Designing a nanobody against a HigA antidote protein

The target is a HigA-family addiction module antidote protein from Acidobacteriota, or possibly one domain of it. The site spans helices and neighboring loops, with a mix of hydrophobic and charged side chains.

Target sequence: MVMQEGNIQRRVRPTHPGAVLRHMLEELTTDERDQFATLTPKELAKRLGVPARAINELIHERRAMTADMAIRLSRVFKTTPDIWMNLQKAVDLWDAAQANKNQYAKLRPIAA

Starting nanobody: EVQLVESGGGLVQAGGSLRLSCVASGITSLGFYMAWYRQPPGNERDWVATIIGGDKLYADSVKGRFTVSRDNAKNTLYLQMNSLEPEDTATYYCWDIKHGIWGQGTLVTVSS

Backbone model:
Amino acid sequence: MVMQEGNIQRRVRPTHPGAVLRHMLEELTTDERDQFATLTPKELAKRLGVPARAINELIHERRAMTADMAIRLSRVFKTTPDIWMNLQKAVDLWDAAQANKNQYAKLRPIAA
Amino acid sequence: EVQLVESGGGLVQAGGSLRLSCVASGITSLGFYMAWYRQPPGNERDWVATIIGGDKLYADSVKGRFTVSRDNAKNTLYLQMNSLEPEDTATYYCWDIKHGIWGQGTLVTVSS
């Protein structure tokens, strides 16, 4: 059996959890109904009890979503940690598949 | 005023199906992040499913049975529920992080 390019079903890079967080912050900031709600990365970091650089790196997709951050974000945004971790898993699998597809194609199942 | 109105709940036999709708009014667009939650009688609200852009995520308990979808032209979020079990009995709520609100919920009762 030969591993085929595209064993993962996606043809476009999955959305990074940092991009989701960036969009959520942008939506809160631009909601004209809520003239008070500017939730900056700095203010979010303060609410989460983390350094501002952690949030800035995450929203710019330079930092991976960790379980600790997923739990913190879930408390603030009333989500579950699983959605953050599943987004990171999808990105990691896709990125690896793209970077190493030729190497993975050489691997054979034990029973074959 | 921004409102989310869930509908489509009811009484159904185990193994049956229901389609829930969440119509948003008083807004120009649904948020990037939309989710379904449910609250079983006497329990806390549990996450069910999330749609984020083009990505869909599900709680393990509903994976393979429930499908989330959205129609941005109608500002409507959907939850197709198949193979319903008594454990799915709950009030179902949609969540739009952009507006920070829940609807009144729609009750789903699954009888054995």

Structures and outcomes here are computed rather than measured, with binding judged from predicted interfaces. Residues are numbered sequentially along each chain, not by an antibody scheme. Each variant is made from and compared with the parent, the best design so far. The starting nanobody has no reliable pose, so its residues have no assignable contacts.

What happens when G31R and F32R put two arginines in the binder's CDR1? Computed binding stays about level, and the parent is kept. Even with the added positive charge, the nanobody finds no settled position.

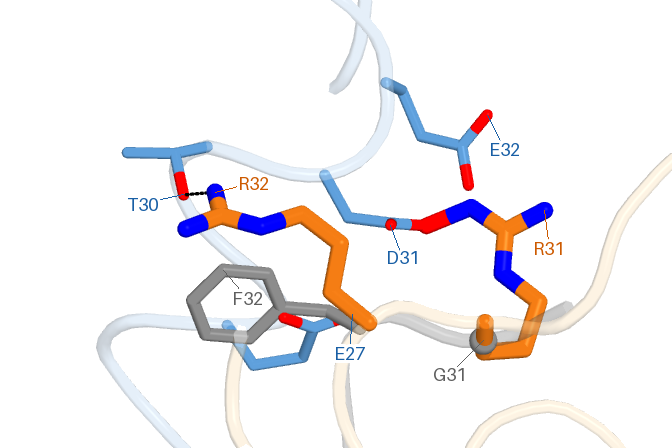
G31R and F32R near target Glu27, Thr30, Asp31 and Glu32, with the old binder laid onto the new pose, old side chains gray, new ones orange and target residues blue. Each close-up shows one of several predicted models, with close polar atoms joined by dashes; some don't hold up in repeat predictions, and the text doesn't count them.

How does a negative charge, G31D, fare in the same loop? Predicted affinity hardly moves, and the pose remains uncertain. The parent keeps Gly31.

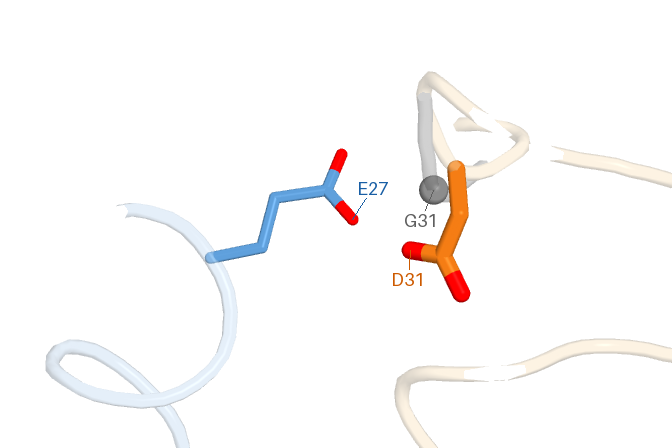
G31D beside target Glu27.

And if that glycine becomes histidine, G31H? The mutation is predicted to be harmless but no real help, and is not kept. His31 hydrogen-bonds to target Glu27 and rests against it, which apparently is too little to matter.

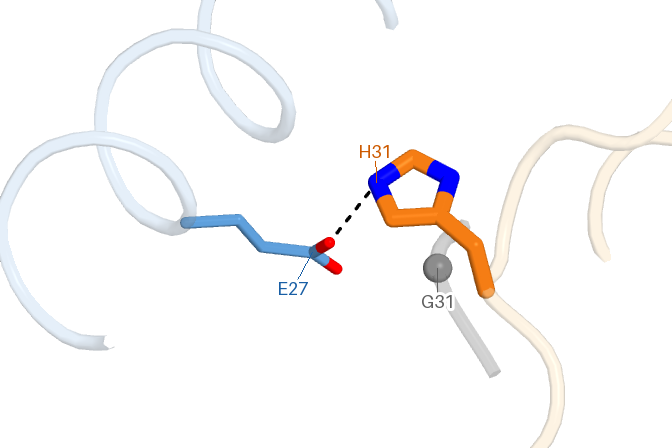
G31H beside target Glu27.

What comes of pairing F32N in CDR1 with K98N in CDR3? Computed binding goes down, and the parent stands. Neither design has a dependable pose, so contacts cannot explain the drop or assign it to either mutation.

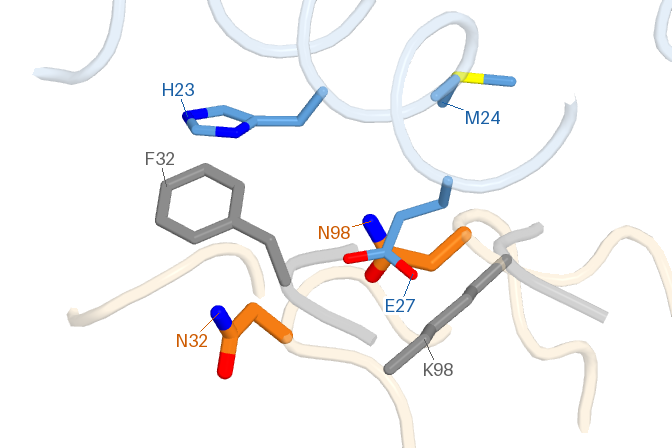
F32N and K98N near target His23, Met24 and Glu27, with the old binder laid onto the new pose.

What do two glutamines in CDR3, I97Q and G100Q, do? Predicted affinity rises sharply, and this variant becomes the parent. The nanobody now has a defined pose, with Gln97 against target Met24 and Phe77, and Gln100 against target Phe36. Glutamine may suit these hydrophobic residues by covering them with its methylene groups while leaving its polar tip free, though neither mutation can be credited alone.

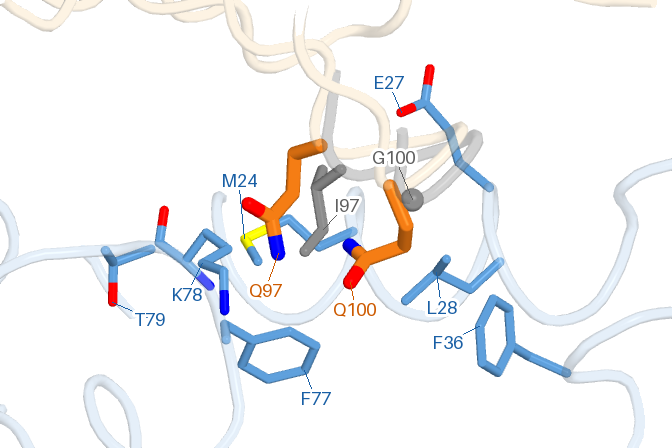
I97Q and G100Q with target residues including Met24, Phe36 and Phe77.

The binder's Tyr33, in CDR1, lies against target Thr79 and Ile83. What does Y33N do? The variant is expected to be a far weaker binder and is dropped. Its pose becomes unreliable, suggesting that a small amide cannot replace the ring's broad packing surface.

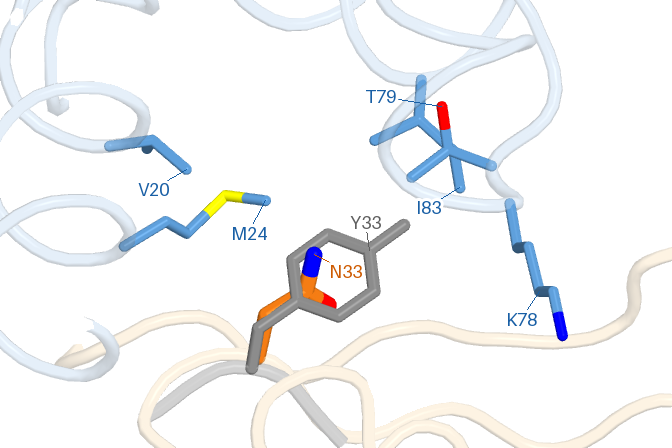
Y33N with target residues including Thr79 and Ile83.

What if Y33N comes with D55M, replacing a CDR2 aspartate that hydrogen-bonds to target Thr15? Computed binding goes far down, and the parent stays. No trustworthy pose remains. Since Y33N does this alone, little can be learned about methionine at position 55.

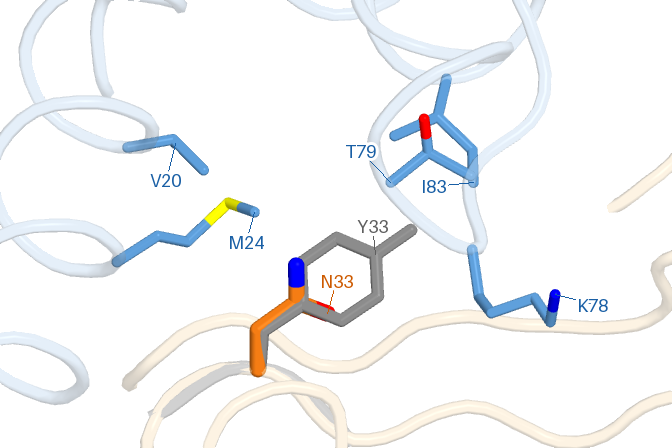
Y33N near target Thr79 and Ile83, with the variant laid onto the parent's pose.

In CDR3, Trp95 leans on target Lys78 and hydrogen-bonds to its backbone. How does W95F compare? It is predicted to be harmless, though it is not adopted. Phe95 keeps the packing but lacks the indole NH needed for the hydrogen bond. Shifts elsewhere may compensate, including a new hydrogen bond from binder Gln100 to the backbone of target Phe77.

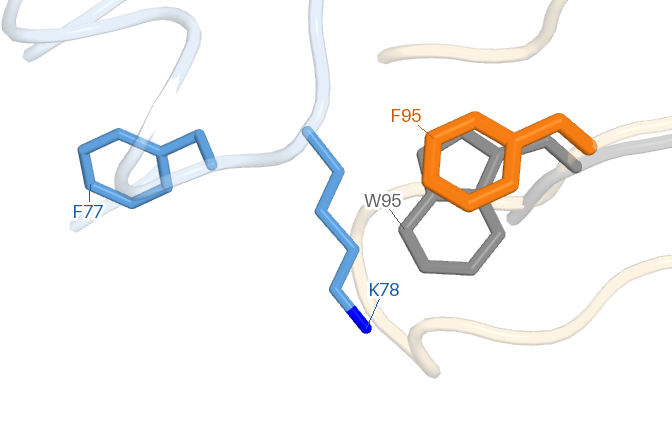
W95F beside target Phe77 and Lys78.

What follows when D55E lengthens the binder's aspartate, the partner of target Thr15, by one carbon? Predicted affinity rises, and the mutation is carried forward. Glu55 forms a salt bridge with target Arg10, hydrogen-bonds to both the side chain and backbone of Thr15, and lies against Thr15 and Leu87. The charge is unchanged, so extra reach is the likely advantage. Elsewhere, binder Gln97 gains a hydrogen bond to the backbone of target Phe77.

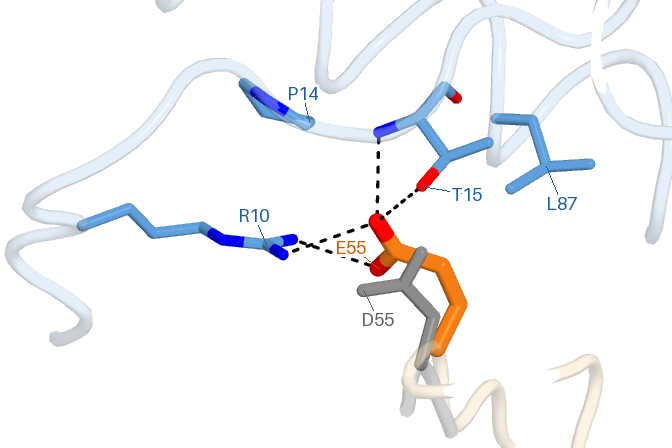
D55E with target Arg10, Pro14, Thr15 and Leu87.

The binder's Phe32 now covers target Val20, His23 and Glu27, and its backbone hydrogen-bonds to Glu27. What is the effect of F32N alone? It is predicted to be very harmful, so Phe32 stays. The variant cannot be placed with confidence, probably because asparagine is too small and polar to cover this helix face.

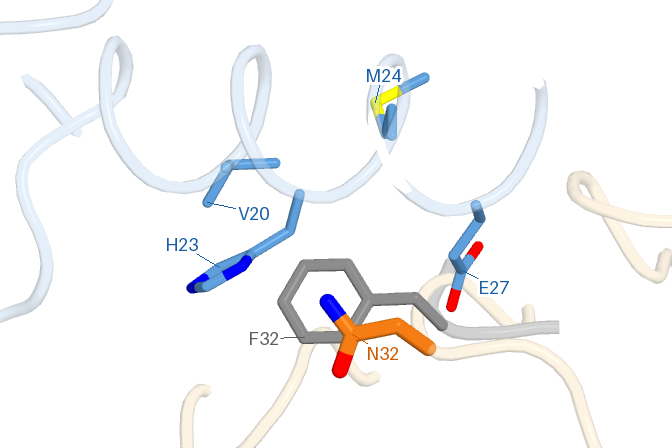
F32N with target Val20, His23, Met24 and Glu27.

Binder Gly31 grazes target Glu27, while Leu57 in CDR2 sits on target Ile83, Asn86 and Leu87. How do G31N and L57S fare together? Predicted affinity falls steeply, and neither is kept. Asn31 still only brushes Glu27, and Ser57 trades the leucine's packing for a hydrogen bond to Asn86. Lost hydrophobic contact is a plausible cause, although this pair does not separate the mutations.

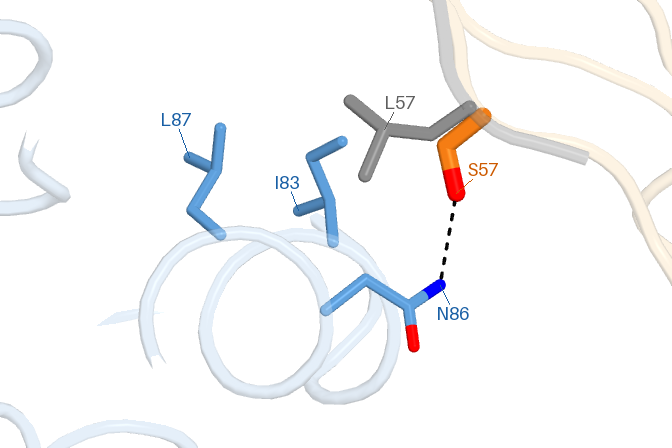
L57S with target Ile83, Asn86 and Leu87.

What does Y33R do, putting a long, charged side chain where the binder's tyrosine meets target Thr79 and Ile83? Computed binding goes down heavily, and Tyr33 is retained. As with asparagine, the pose turns uncertain. Length alone seems insufficient, and this patch probably prefers an uncharged ring.

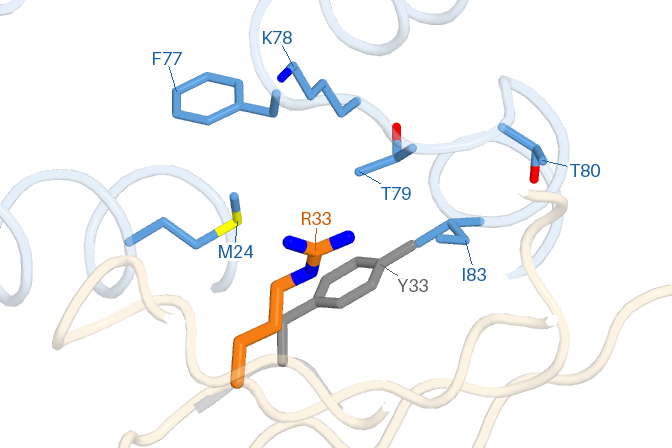
Y33R with target residues including Lys78, Thr79 and Ile83.

His99 in CDR3 makes only glancing contact with target Arg33. What is the result of H99R? The variant is expected to be a stronger binder and becomes the parent. Arg99 has no lasting contact with the target. Binder Gln100 gains a hydrogen bond to target Lys78 while Trp95 loses its bond to that residue's backbone, so the contacts do not clearly explain the gain.

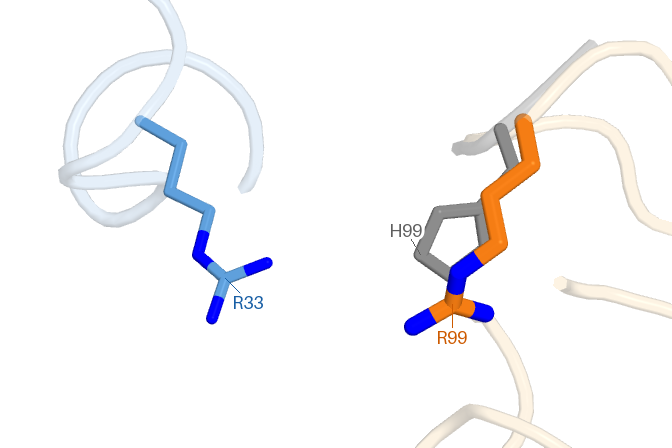
H99R near target Arg33.

How does L57S behave by itself, replacing the binder's leucine on target Ile83, Asn86 and Leu87? Predicted affinity falls a long way, and the parent is unchanged. Ser57 again hydrogen-bonds to Asn86, but the pose shifts. Binder Trp47 leaves Ile83, and Glu55 loses its bond to the backbone of target Thr15. One polar contact appears to be poor compensation for the leucine's packing.

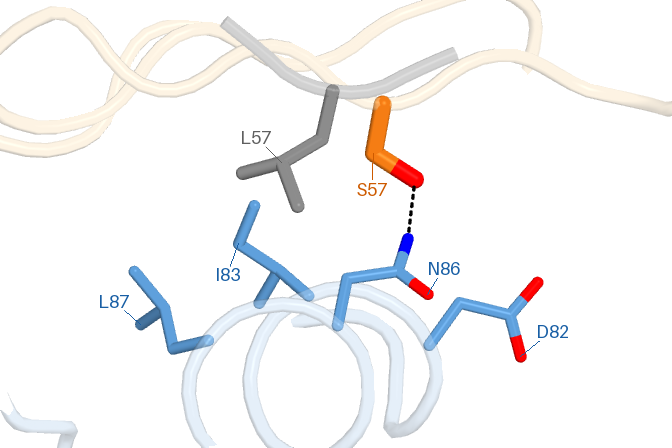
L57S with target Asp82, Ile83, Asn86 and Leu87.

What about F32Y, Y33L, T50G and E55F together? These replace both CDR1 rings on their target patches, the CDR2 threonine touching target Ile83, and the glutamate bonded to target Arg10 and Thr15. The set is predicted to be very harmful and is discarded. Tyr32 preserves the phenylalanine's contacts, but Leu33 scarcely reaches target Thr79 and Ile83, and Gly50 holds no contact. Phe55 meets target Asn7 and Leu87 without the salt bridge or hydrogen bonds. Several of these losses may contribute.

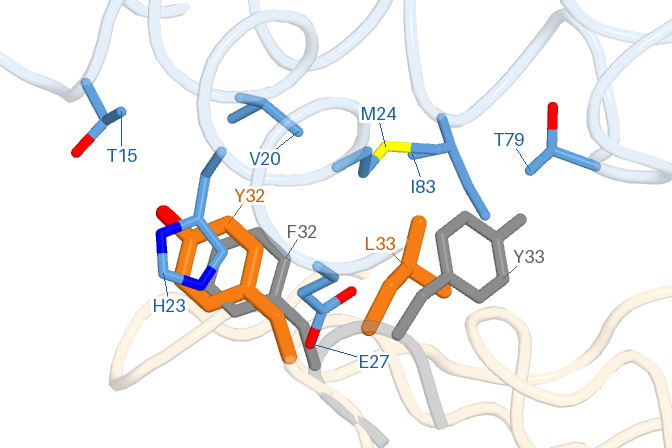
F32Y and Y33L with target residues including Val20, His23, Glu27, Thr79 and Ile83.

How does the binder respond to F32L, Y33K, I52E and L57P? Besides the same two rings, these replace Ile52, resting on target Val20, and Leu57, on target Ile83, Asn86 and Leu87. Computed binding goes down greatly, and the parent stands. No reliable pose survives. Charges facing hydrophobic surface are a likely burden, but no single mutation can be blamed.

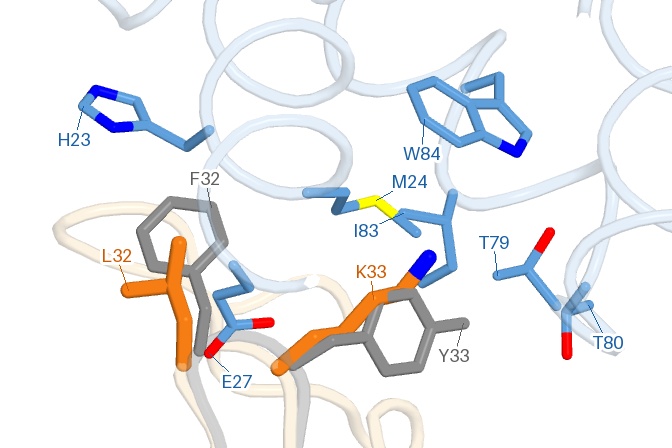
F32L and Y33K near target His23, Glu27, Thr79 and Ile83, with the variant laid onto the parent's pose.

Binder Glu55 engages target Arg10, Thr15 and Leu87, while Trp95 now just skims target Lys78. What do E55Q and W95E bring? A much weaker binder is expected, and both are left behind. The pose is again uncertain. Neutral glutamine cannot form the salt bridge, which may matter, but replacing a bulky tryptophan with an acid could also be responsible.

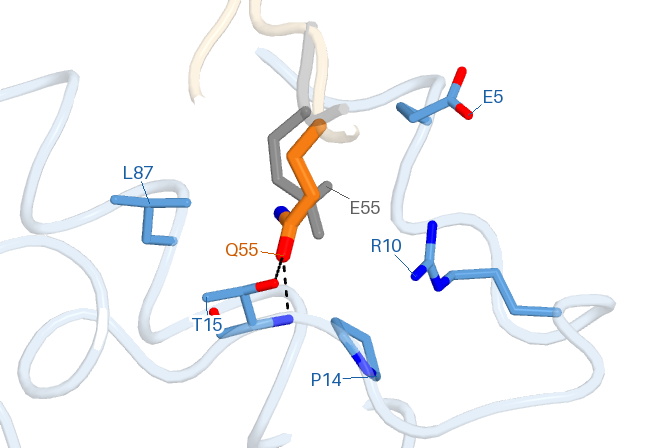
E55Q with target residues including Arg10, Thr15 and Leu87.

What happens with T28S in CDR1 plus I52V, G54P and K56L in CDR2? Of the old residues, only Ile52 steadily touches the target, at Val20. Computed binding goes up, and all four pass into the parent. Ser28 hydrogen-bonds to target Glu32, Val52 keeps the Val20 contact, Pro54 lightly brushes target Thr15, and Leu56 has no steady partner. The new bond or a loop stiffened by proline might help, but their shares are unknown.

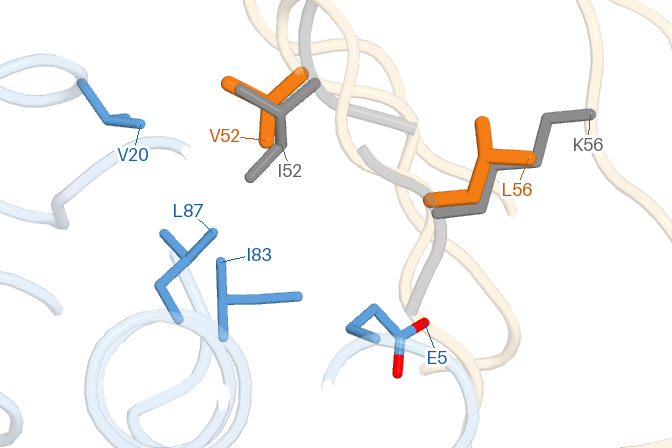
I52V and K56L with target Glu5, Val20, Ile83 and Leu87.

Where do S28R, Y33S, L57I and K98I lead? In the parent, Ser28 bonds to target Glu32, Tyr33 and Leu57 cover the patch around target Ile83, and Lys98 lies along target Glu27 and Asp31. Predicted affinity falls sharply, and none is kept. Arg28 makes a salt bridge with Glu32, Ile57 retains the leucine's partners, and Ile98 meets target Met24, Glu27, Leu28 and Phe77. However, Ser33 loses touch with the target, and binder Arg99 comes close to the like-charged target Arg33. Losing the tyrosine is a likely cause, given the single mutations there, and repulsion may add to it.

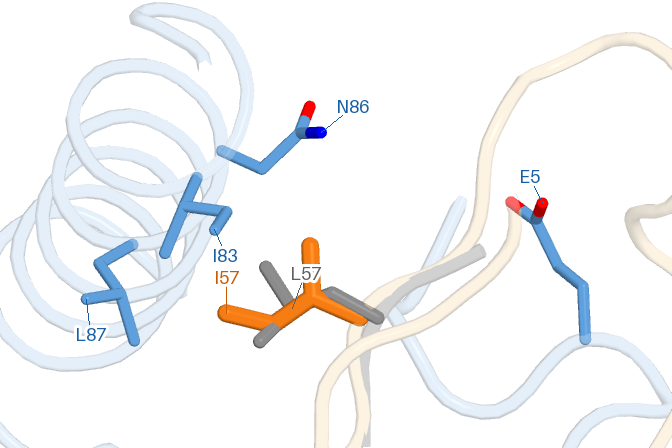
L57I with target Glu5, Ile83, Asn86 and Leu87.

The best design overall carries T28S, I52V, G54P, D55E, K56L, I97Q, H99R and G100Q. It has a confidently modelled interface and is expected to be a far stronger binder than the start.

Final sequence: EVQLVESGGGLVQAGGSLRLSCVASGISSLGFYMAWYRQPPGNERDWVATIVGPELLYADSVKGRFTVSRDNAKNTLYLQMNSLEPEDTATYYCWDQKRQIWGQGTLVTVSS

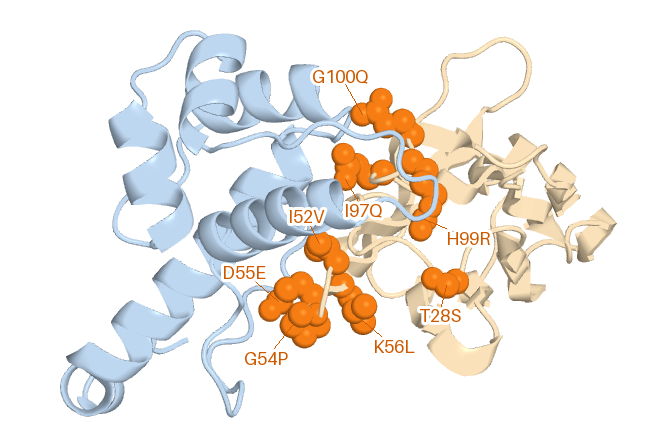
The whole final complex, with the target pale blue, the binder pale orange and side chains that differ from the start as orange spheres.

The predictions favor a binder that covers the target's helices with aromatic and aliphatic side chains. Single mutations give the clearest support to binder Phe32 on target Val20 and His23, Tyr33 on target Thr79 and Ile83, and Leu57 on target Ile83, Asn86 and Leu87. The binder's Thr50, Val52 and framework residues Tyr37 and Trp47 extend this surface.

Around that core, the predictions favor glutamate at binder position 55, long enough to reach target Arg10 while bonding to Thr15. In CDR3 they favor the glutamine pair at 97 and 100, which ends up against target Met24, Phe77 and Lys78, and arginine at 99 for reasons that remain unclear. Either tryptophan or phenylalanine serves at 95. They argue against small polar residues at binder positions 32, 33 and 57, against arginine at 33, and against giving up hydrophobic packing for an isolated hydrogen bond.